Nanobody variants against a Helotiales ubiquitin-like protein

The target, a ubiquitin-like domain-containing protein from Helotiales: MRSPNPDPQTPTPAPRENKPEFGTGNGADTGKPKTVSITVVDQRGDEITFKIKRAKPMLKIMEAFCQHKEIGDISNVRFLYDGIRIDKEHTADSLEMDIEARIDAFLEQQGGGH

The starting binder, a 123-residue nanobody: EVQLLESGGGEVQPGGSLRLSCAASGFTKPVIISSWYRQAPGKQREWVSTIDSGGSTYYAESVKGRFTISRDNAKNTLYLQMSSLRAEDTAVYYCAKGEGPDDDDLTWIRRYWGQGTLVTVKP

In silico complex, binder last:
């Protein structure tokens, strides 16, 4: 049989040696995936996909999306998951996302009047 | 140029098994997530299973206990072993891989898709 390729062509950083029993990572102690892949889709159908730790606030996603779209005020965008409005303090954990999730973004003309 | 090529689809009896393969080439950055999706006629594409860069595996509830995702890094190939197949598993199955750095709190990933391979579970 072909020898297994032990060569780490792209060395996978050790998963931080995070073991569920150690409690070294706050989110790692549940046995759930640590990250989620989130695709944000805007009204025009443009998509941006992010990987984020499940315990991080959705504010991170909102900020990254707005930066990419050159939107200066996050309040000008309404983010929905499964039809429910996302608050900046929500997390993938609190929204009970699987490892793959979709967020819809609606850019509003209301807000600060910029 | 990134290429993903699925194979292994075909017709199978209920209760049967198939193994899907996805041969990958052309990635110049680390692949941090590898997934199978499927799309049945008239339905939207749905997530089936994912394996991350560390080798952890995840499954949609509808396939847990019946499907197993795996990979062979030496062959640069992703697999989906399907067992106890049912009519509801009939779909085109797609391989998807995302590349990007995996050492940040938030990583923008570039996702690539294969062309799909058809799995038909006969009534």
């Amino acid at each position: 049989m072909r020898s297994p390729n032990p060569d780490p062509q792209t060395p996978t950083p050790a998963p931080r040696e995070n073991k569920p029993e150690f409690g070294t990572g706050n989110g790692a102690d549940t046995g759930k995936p640590k990250t989620v892949s989130i695709t944000v889709v805007d009204q025009r159908g443009d998509e941006i996909t992010f990987k984020i730790k499940r315990a991080k606030p959705m504010l991170k996603i909102m900020e990254a999306f707005c930066q990419h779209k050159e939107i200066g005020d996050i309040s000008n965008v309404r983010f929905l998951y499964d039809g429910i409005r996302i608050d900046k303090e929500h997390t993938a954990d609190s929204l009970e996302m699987d490892i793959e999730a979709r967020i819809d973004a609606f850019l509003e003309q209301q807000g600060g009047g910029h | 140029e990134v290429q993903l090529l699925e194979s292994g689809g075909g017709e199978v009896q209920p209760g049967g098994s198939l193994r899907l393969s996805c041969a990958a080439s052309g990635f110049t950055k680390p692949v941090i997530i590898s997934s199978w999706y499927r799309q049945a006629p008239g339905k939207q594409r749905e997530w089936v299973s994912t394996i991350d860069s560390g080798g952890s595996t995840y499954y949609a509830e509808s396939v847990k206990g019946r499907f197993t995702i795996s990979r062979d890094n030496a062959k640069n190939t992703l697999y989906l072993q399907m067992s106890s197949l049912r009519a509801e598993d009939t779909a085109v199955y797609y391989c998807a891989k995302g590349e990007g750095p995996d050492d940040d709190d938030l990583t923008w990933i570039r996702r690539y898709w294969g062309q799909g391979t058809l799995v038909t579970v006969k009534p």

The site lies mainly on the target's strands and neighbouring loops. In the binder's CDR3, Thr107 and Ile109 pair backbone to backbone with target Lys51 and Thr49, while Leu106 rests on target Phe50 and Ile52. Binder Ser35, Tyr37, Thr50 and Arg111 surround target Glu100 with polar contacts, and binder Trp47 and Tyr58 cover target Ile99. Numbering is sequential along each chain and follows no antibody scheme.

All structures and binding effects here are computed rather than measured, and may be mistaken. Each round is compared with the parent sequence, meaning the best design up to that point.

What verdict would you give Thr57Asn+Thr107Ser for binding the target? Favourable; predicted binding goes up. Ser107 keeps the backbone hydrogen bond to target Lys51 but gives up threonine's packing against it. The binder shifts, and its Asp105 gains a backbone bond to target Lys53, which may extend the pairing. Position 57 in CDR2 has no lasting contact either way, though neither mutation can be credited alone. Both enter the parent sequence.

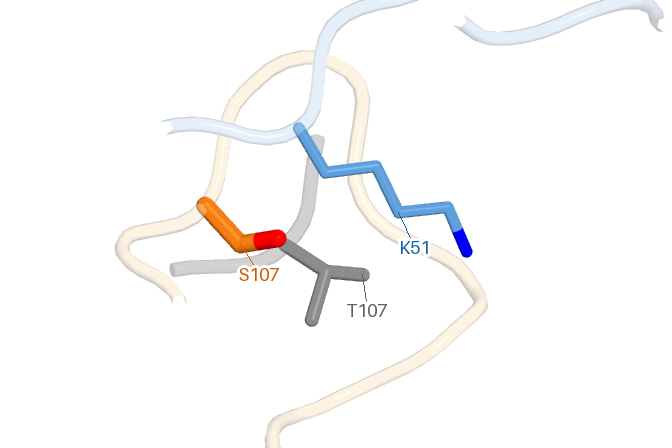
Thr107Ser beside target Lys51, with the old binder laid onto the new pose; close-ups show the old side chain in gray, the new in orange and target residues in blue. Each close-up shows one of several predicted models, with close polar atoms joined by dashes; the text goes by what most predictions agree on, which may be fewer bonds.

Does Ile33Arg+Ile109Asn make the binder–target association less stable? Yes, it is predicted to be far less stable, and no reliable pose emerges. In the parent, CDR1's Ile33 grazes target Ser37 and Glu100, while Ile109 lies across target Thr49, Phe50 and Lys51. Polar asparagine may replace that packing poorly, or the long arginine may crowd its surroundings.

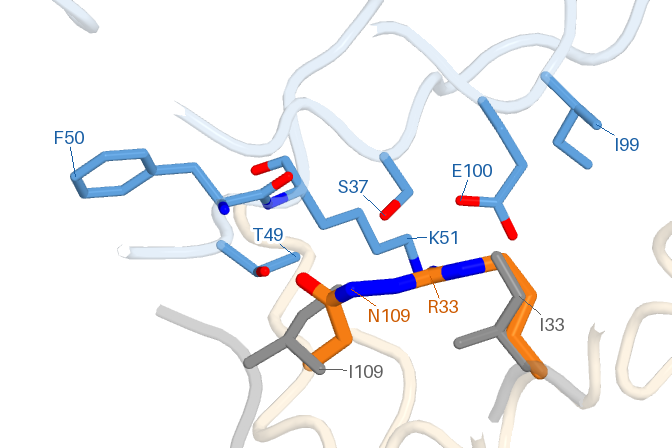
Ile33Arg+Ile109Asn laid onto the parent's pose, near target Ser37, Thr49, Phe50, Lys51 and Glu100.

Is Leu106Tyr a gain, a loss or neutral for binding? A predicted loss. The leucine sits against target Phe50, Ile52, Lys60 and Ile61, between strand and helix. Tyrosine reaches target Ala64 but leaves Ile52 as the pose moves, suggesting that this hydrophobic patch suits the smaller, branched side chain.

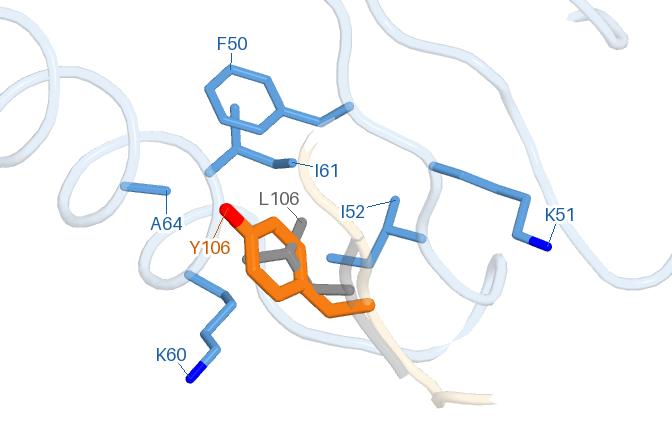
Leu106Tyr among target Phe50, Ile52, Lys60, Ile61 and Ala64.

Is Trp108Glu a neutral change as far as binding goes? No, it is predicted to be beneficial. In the parent, this CDR3 tryptophan only skims target Ile48, Thr49 and Phe50. With glutamate the binder resettles and the side chain lies against Ile48 and Phe50, perhaps because a slim, flexible chain fits where the rigid ring does not. The mutation is kept.

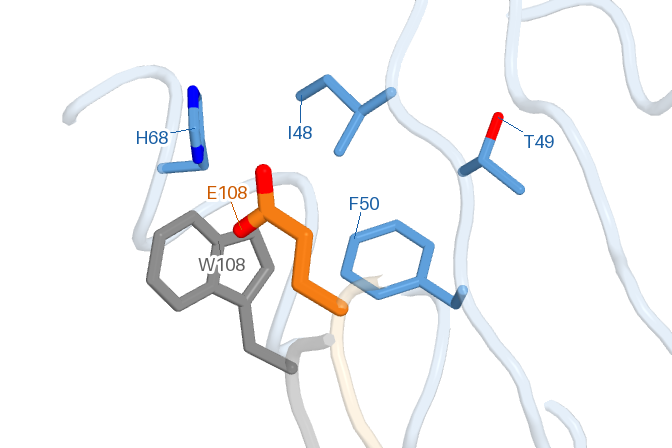
Trp108Glu near target Ile48, Thr49, Phe50 and His68.

How would you judge Asp103His+Asp104Tyr? Very unfavourable; predicted binding drops sharply, with no dependable pose. In the parent's CDR3, Asp103 has no regular partner and Asp104 only brushes target Lys53, so direct contacts do not explain the drop. Losing negative charge near a lysine-rich surface may contribute.

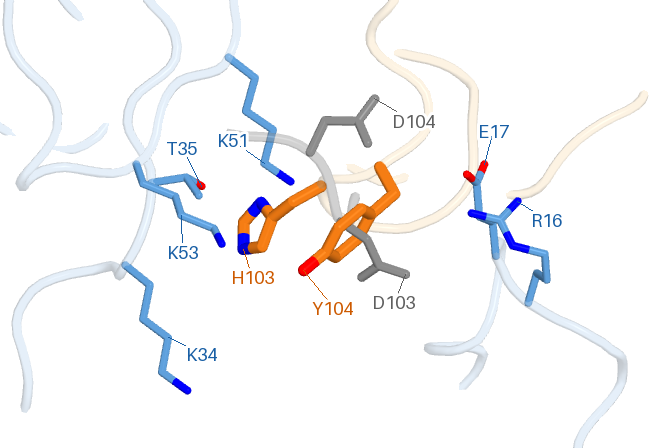
Asp103His+Asp104Tyr laid onto the parent's pose, near target Lys34, Thr35, Lys51 and Lys53.

Does Gly54Ser destabilise the association? No, predicted stability is about the same. The pose moves, but neither residue at this CDR2 position holds onto the target, which probably explains the tolerance. The parent keeps glycine.

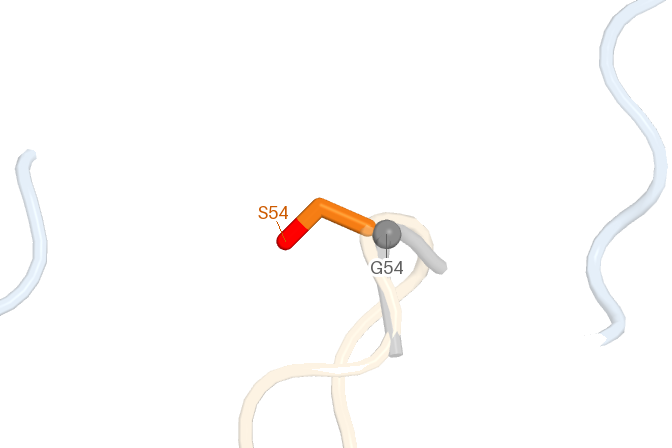
Gly54Ser, with the old binder laid onto the new pose and no target residue close enough to draw.

Would you label Ser35Gln+Asp105Asn as gain, loss or neutral? A large predicted loss, leaving the binder's placement uncertain. In the parent, CDR1's Ser35 hydrogen-bonds to target Glu100, and Asp105 forms salt bridges with target Lys53 and Lys56. Glutamine may be too long for the serine's space. Asparagine removes a charge, but this round cannot show whether that matters.

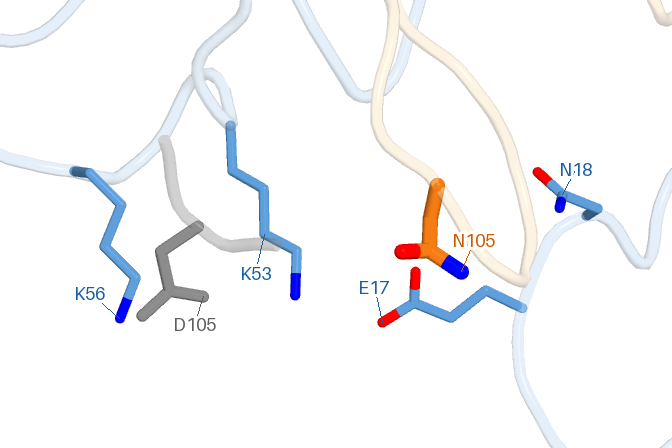
Asp105Asn laid onto the parent's pose, near target Glu17, Asn18, Lys53 and Lys56.

Is Asp102Asn+Ile109Tyr neutral for binding? No, it is predicted to be highly detrimental, and no convincing complex forms. The pair removes the charge behind Asp102's salt bridge to target Lys51 and puts a bulky ring where Ile109 fits against target Thr49. Both variants that replace Ile109 fare badly, hinting that the strand prefers isoleucine, although each carries another mutation.

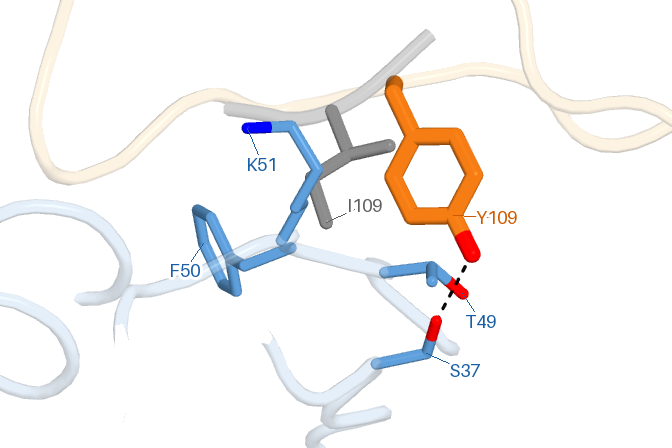
Ile109Tyr beside target Ser37, Thr49, Phe50 and Lys51.

What is your verdict on Asn57Ile+Asp105Tyr? Strongly unfavourable; computed binding falls steeply and the pose is unresolved. Binder Asn57 has no steady contact to lose, whereas Asp105 bonds to the backbone of target Lys53 and pairs with the charges of Lys53 and Lys56. An aromatic ring may fit badly there, but its effect is not isolated.

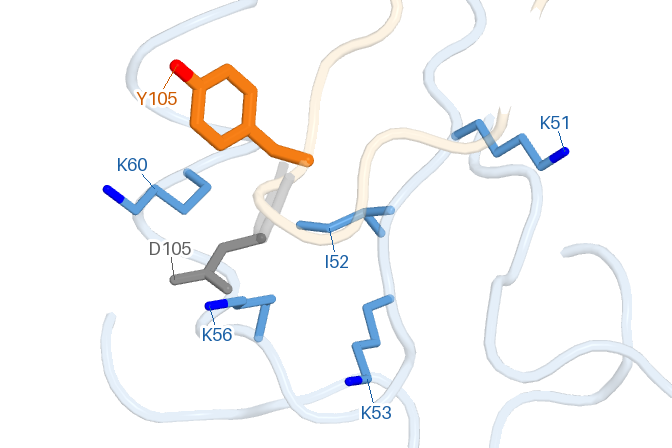
Asp105Tyr near target Lys51, Ile52, Lys53, Lys56 and Lys60.

Does Asp104Trp make the complex less stable? Yes, much less stable in the prediction. Old and new residues alike only graze target Lys53, while the binder shifts and its Arg111 loses a hydrogen bond to target Ser37. These changes hardly account for so large an effect; exchanging an acid for a bulky ring near lysine may be the cause.

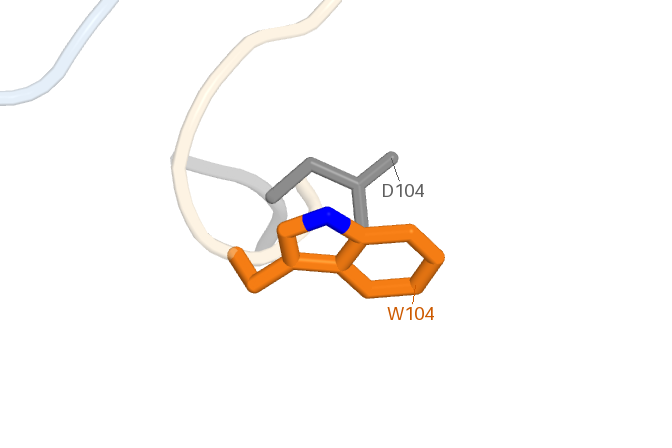
Asp104Trp, with the old binder laid onto the new pose and no target residue close enough to draw.

Does Asp105Gln count as gain, loss or neutral? A predicted gain. Position 105 gives up its backbone bond to target Lys53 and its salt bridges to Lys53 and Lys56. Binder Asp102 also releases target Lys51, and Arg111 releases target Ser37. In exchange, binder Pro101 and Asp103 make backbone hydrogen bonds to target Lys51, and Asp103 adds a salt bridge to it. The benefit seems to come from the loop regrouping around that lysine. Gln105 joins the parent sequence.

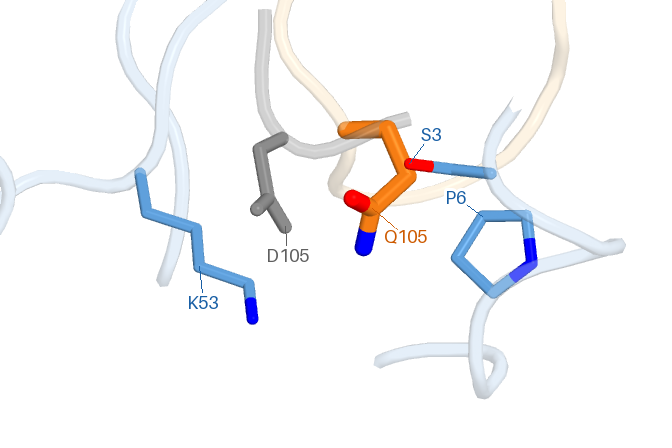
Asp105Gln near target Ser3, Pro6 and Lys53, with the old binder laid onto the new pose.

Is Ser35Lys a neutral change? No, it is very detrimental to predicted binding. Lysine replaces serine's hydrogen bond to target Glu100 with a salt bridge and also bonds to target Ser37. The displaced binder gains other contacts, but loses Thr50's bond to target Glu100, Trp47's packing against target Asp98 and Asp103's backbone bond to target Lys51. A long side chain apparently disturbs more than its complementary charge repays.

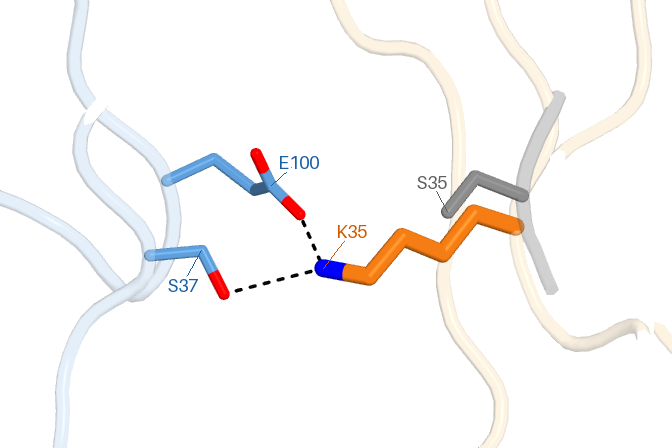
Ser35Lys beside target Ser37 and Glu100.

What verdict fits Tyr59Asp+Pro101Trp? Unfavourable; modelled binding goes far down. Trp101 loses proline's backbone bond to target Lys51 and finds no stable replacement, while Asp59 in CDR2 just reaches target Asp98, where tyrosine has no lasting contact. An altered CDR3 shape and repulsion between the acids are both plausible causes.

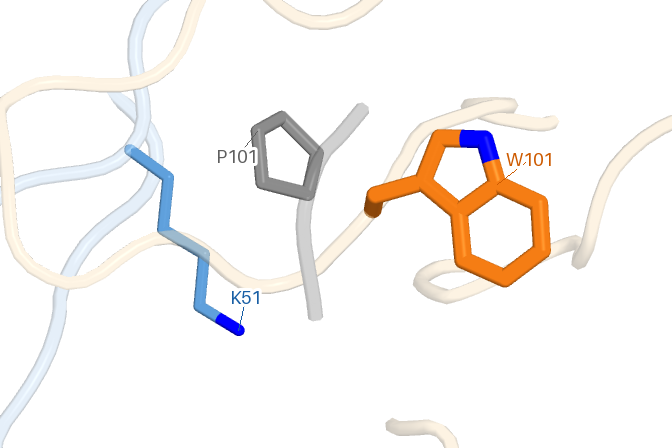
Pro101Trp beside target Lys51.

Does Pro101Asp+Glu108His make the association less stable? Yes, far less by prediction, with no trustworthy pose. In the parent, Pro101 bonds to target Lys51, and Glu108 now hydrogen-bonds to target His68 while resting on Ile48. Losing proline's rigidity could loosen the loop, and histidine may be a poorer partner for target His68.

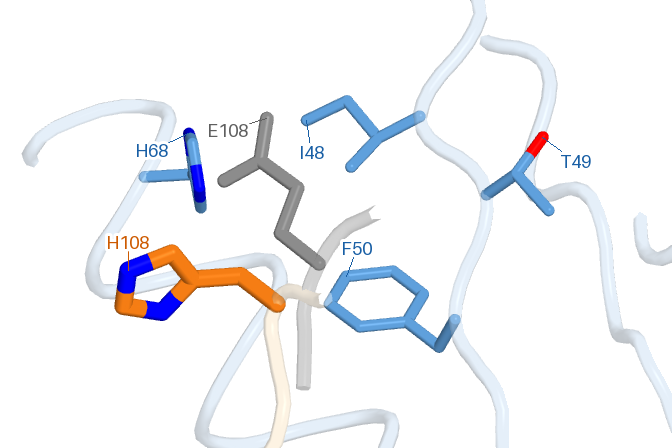
Glu108His near target Ile48, Thr49, Phe50 and His68.

Is Gln105Pro+Ser107Thr a gain, a loss or neutral? A large predicted loss. Pro105 restores the backbone bond to target Lys53, and Thr107 keeps the one to target Lys51. Binder Asp102 and Arg111 recover their earlier contacts, but Pro101 and Asp103 lose their hold on Lys51. This largely reverses the exchange seen with Asp105Gln, suggesting that the hold matters more than the recovered bonds.

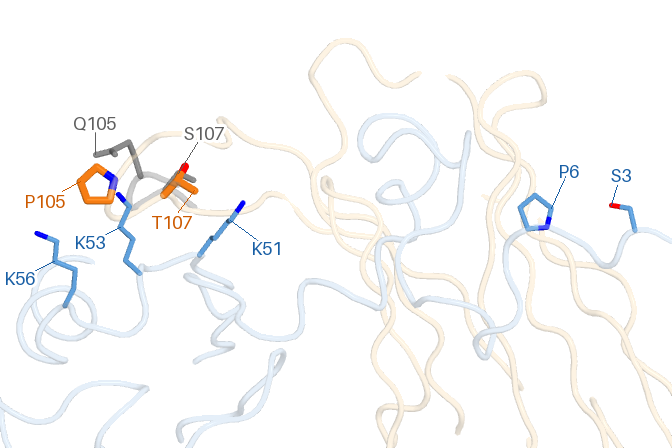
Gln105Pro+Ser107Thr near target Lys51, Lys53 and Lys56.

Is Asn57Ser+Asp104Asn neutral as far as binding goes? No, it is expected to be detrimental. Position 57 still has no steady partner. The parent's Asp104 now lies against target Lys53 and forms a salt bridge with it, whereas asparagine keeps only the packing. The missing charge is the likelier cause, and a regained bond from Arg111 to target Ser37 does not compensate.

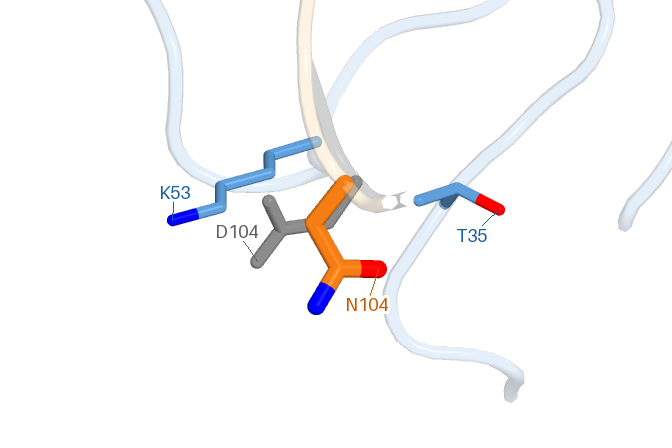
Asp104Asn near target Thr35 and Lys53, with the old binder laid onto the new pose.

How would you rate Asp103Glu for binding? Very unfavourable; predicted binding falls a long way. The charge is unchanged, yet glutamate scarcely meets target Lys51. Aspartate's salt bridge and backbone bond both disappear, as does Pro101's bond to the same lysine. One extra methylene seems enough to spoil the loop's geometry.

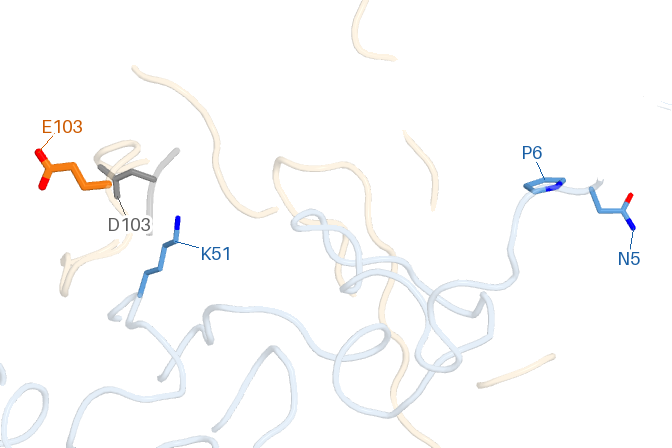
Asp103Glu near target Asn5, Pro6 and Lys51.

Does Asp104Tyr destabilise the complex? Yes, computed stability is far lower. Tyrosine gives up the packing and salt bridge with target Lys53, and binder Asp103 loses its salt bridge to target Lys51. New contacts to target Lys51, Lys56 and Arg102 do not make up the difference. Like the tryptophan and asparagine variants, this points to a preference for a small acid at 104.

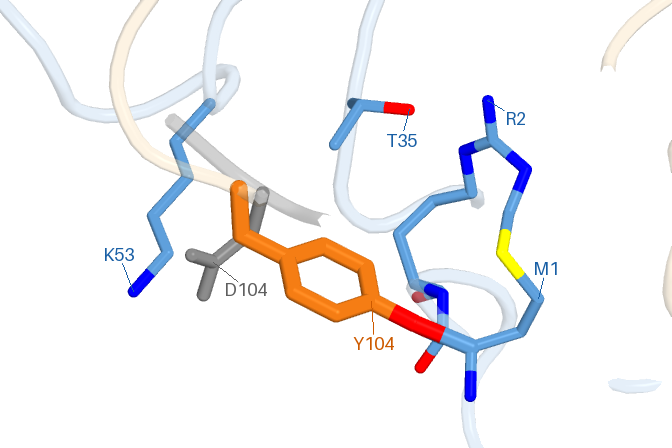
Asp104Tyr near target Thr35 and Lys53, with the old binder laid onto the new pose.

Would you call Asp103Met a gain, a loss or neutral? A large loss in predicted binding. Uncharged methionine cannot form the salt bridge and only brushes target Lys51, and the backbone bonds from binder positions 101 and 103 vanish too. Taken with the glutamate result, this suggests that the position needs aspartate's short reach, probably along with its charge.

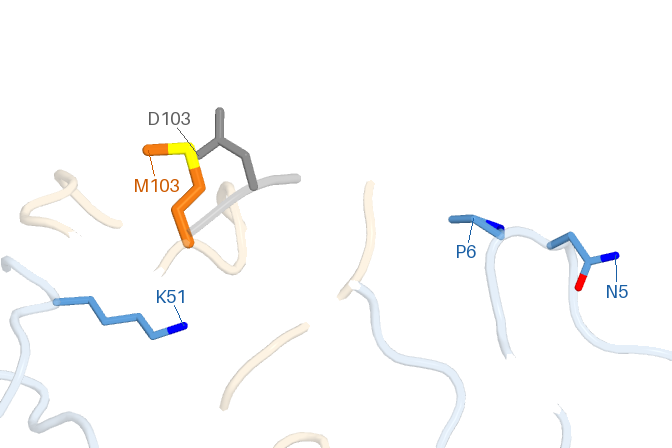
Asp103Met near target Asn5, Pro6 and Lys51.

The best design of the series carries Thr57Asn+Asp105Gln+Thr107Ser+Trp108Glu. It ranks far above the start in predicted binding, and its interface is modelled with confidence.

Its sequence: EVQLLESGGGEVQPGGSLRLSCAASGFTKPVIISSWYRQAPGKQREWVSTIDSGGSNYYAESVKGRFTISRDNAKNTLYLQMSSLRAEDTAVYYCAKGEGPDDDQLSEIRRYWGQGTLVTVKP

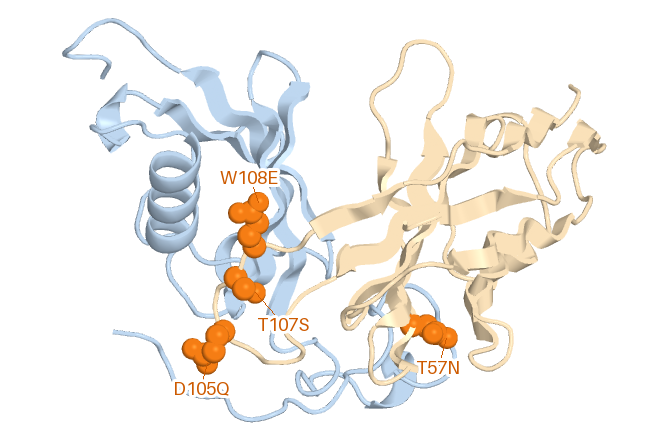
The whole final complex, with the target pale blue, the binder pale orange and the side chains that differ from the start as orange spheres.

Against this target, the predictions favour a CDR3 that pairs with the strand at target Thr49 and Lys51, using serine at 107 and isoleucine at 109, though neither is tested alone. Beside them, leucine suits 106 better than tyrosine on target Phe50 and Ile52, and glutamate suits 108 better than tryptophan near target Ile48 and His68. The target's Lys51 and Lys53 are best met by binder Pro101 and short acids at 103 and 104, with glutamine at 105 apparently allowing that arrangement.

The favoured design also keeps target Glu100 surrounded by a small Ser35 together with Tyr37, Thr50 and Arg111, and keeps aromatic Trp47 and Tyr58 over target Ile99. Binder positions 54 and 57 contribute little directly. The predictions argue against long side chains at 35, bulky rings at 104 or 106, and lengthening Asp103 or neutralising Asp103 or Asp104, even when a mutation adds contacts elsewhere.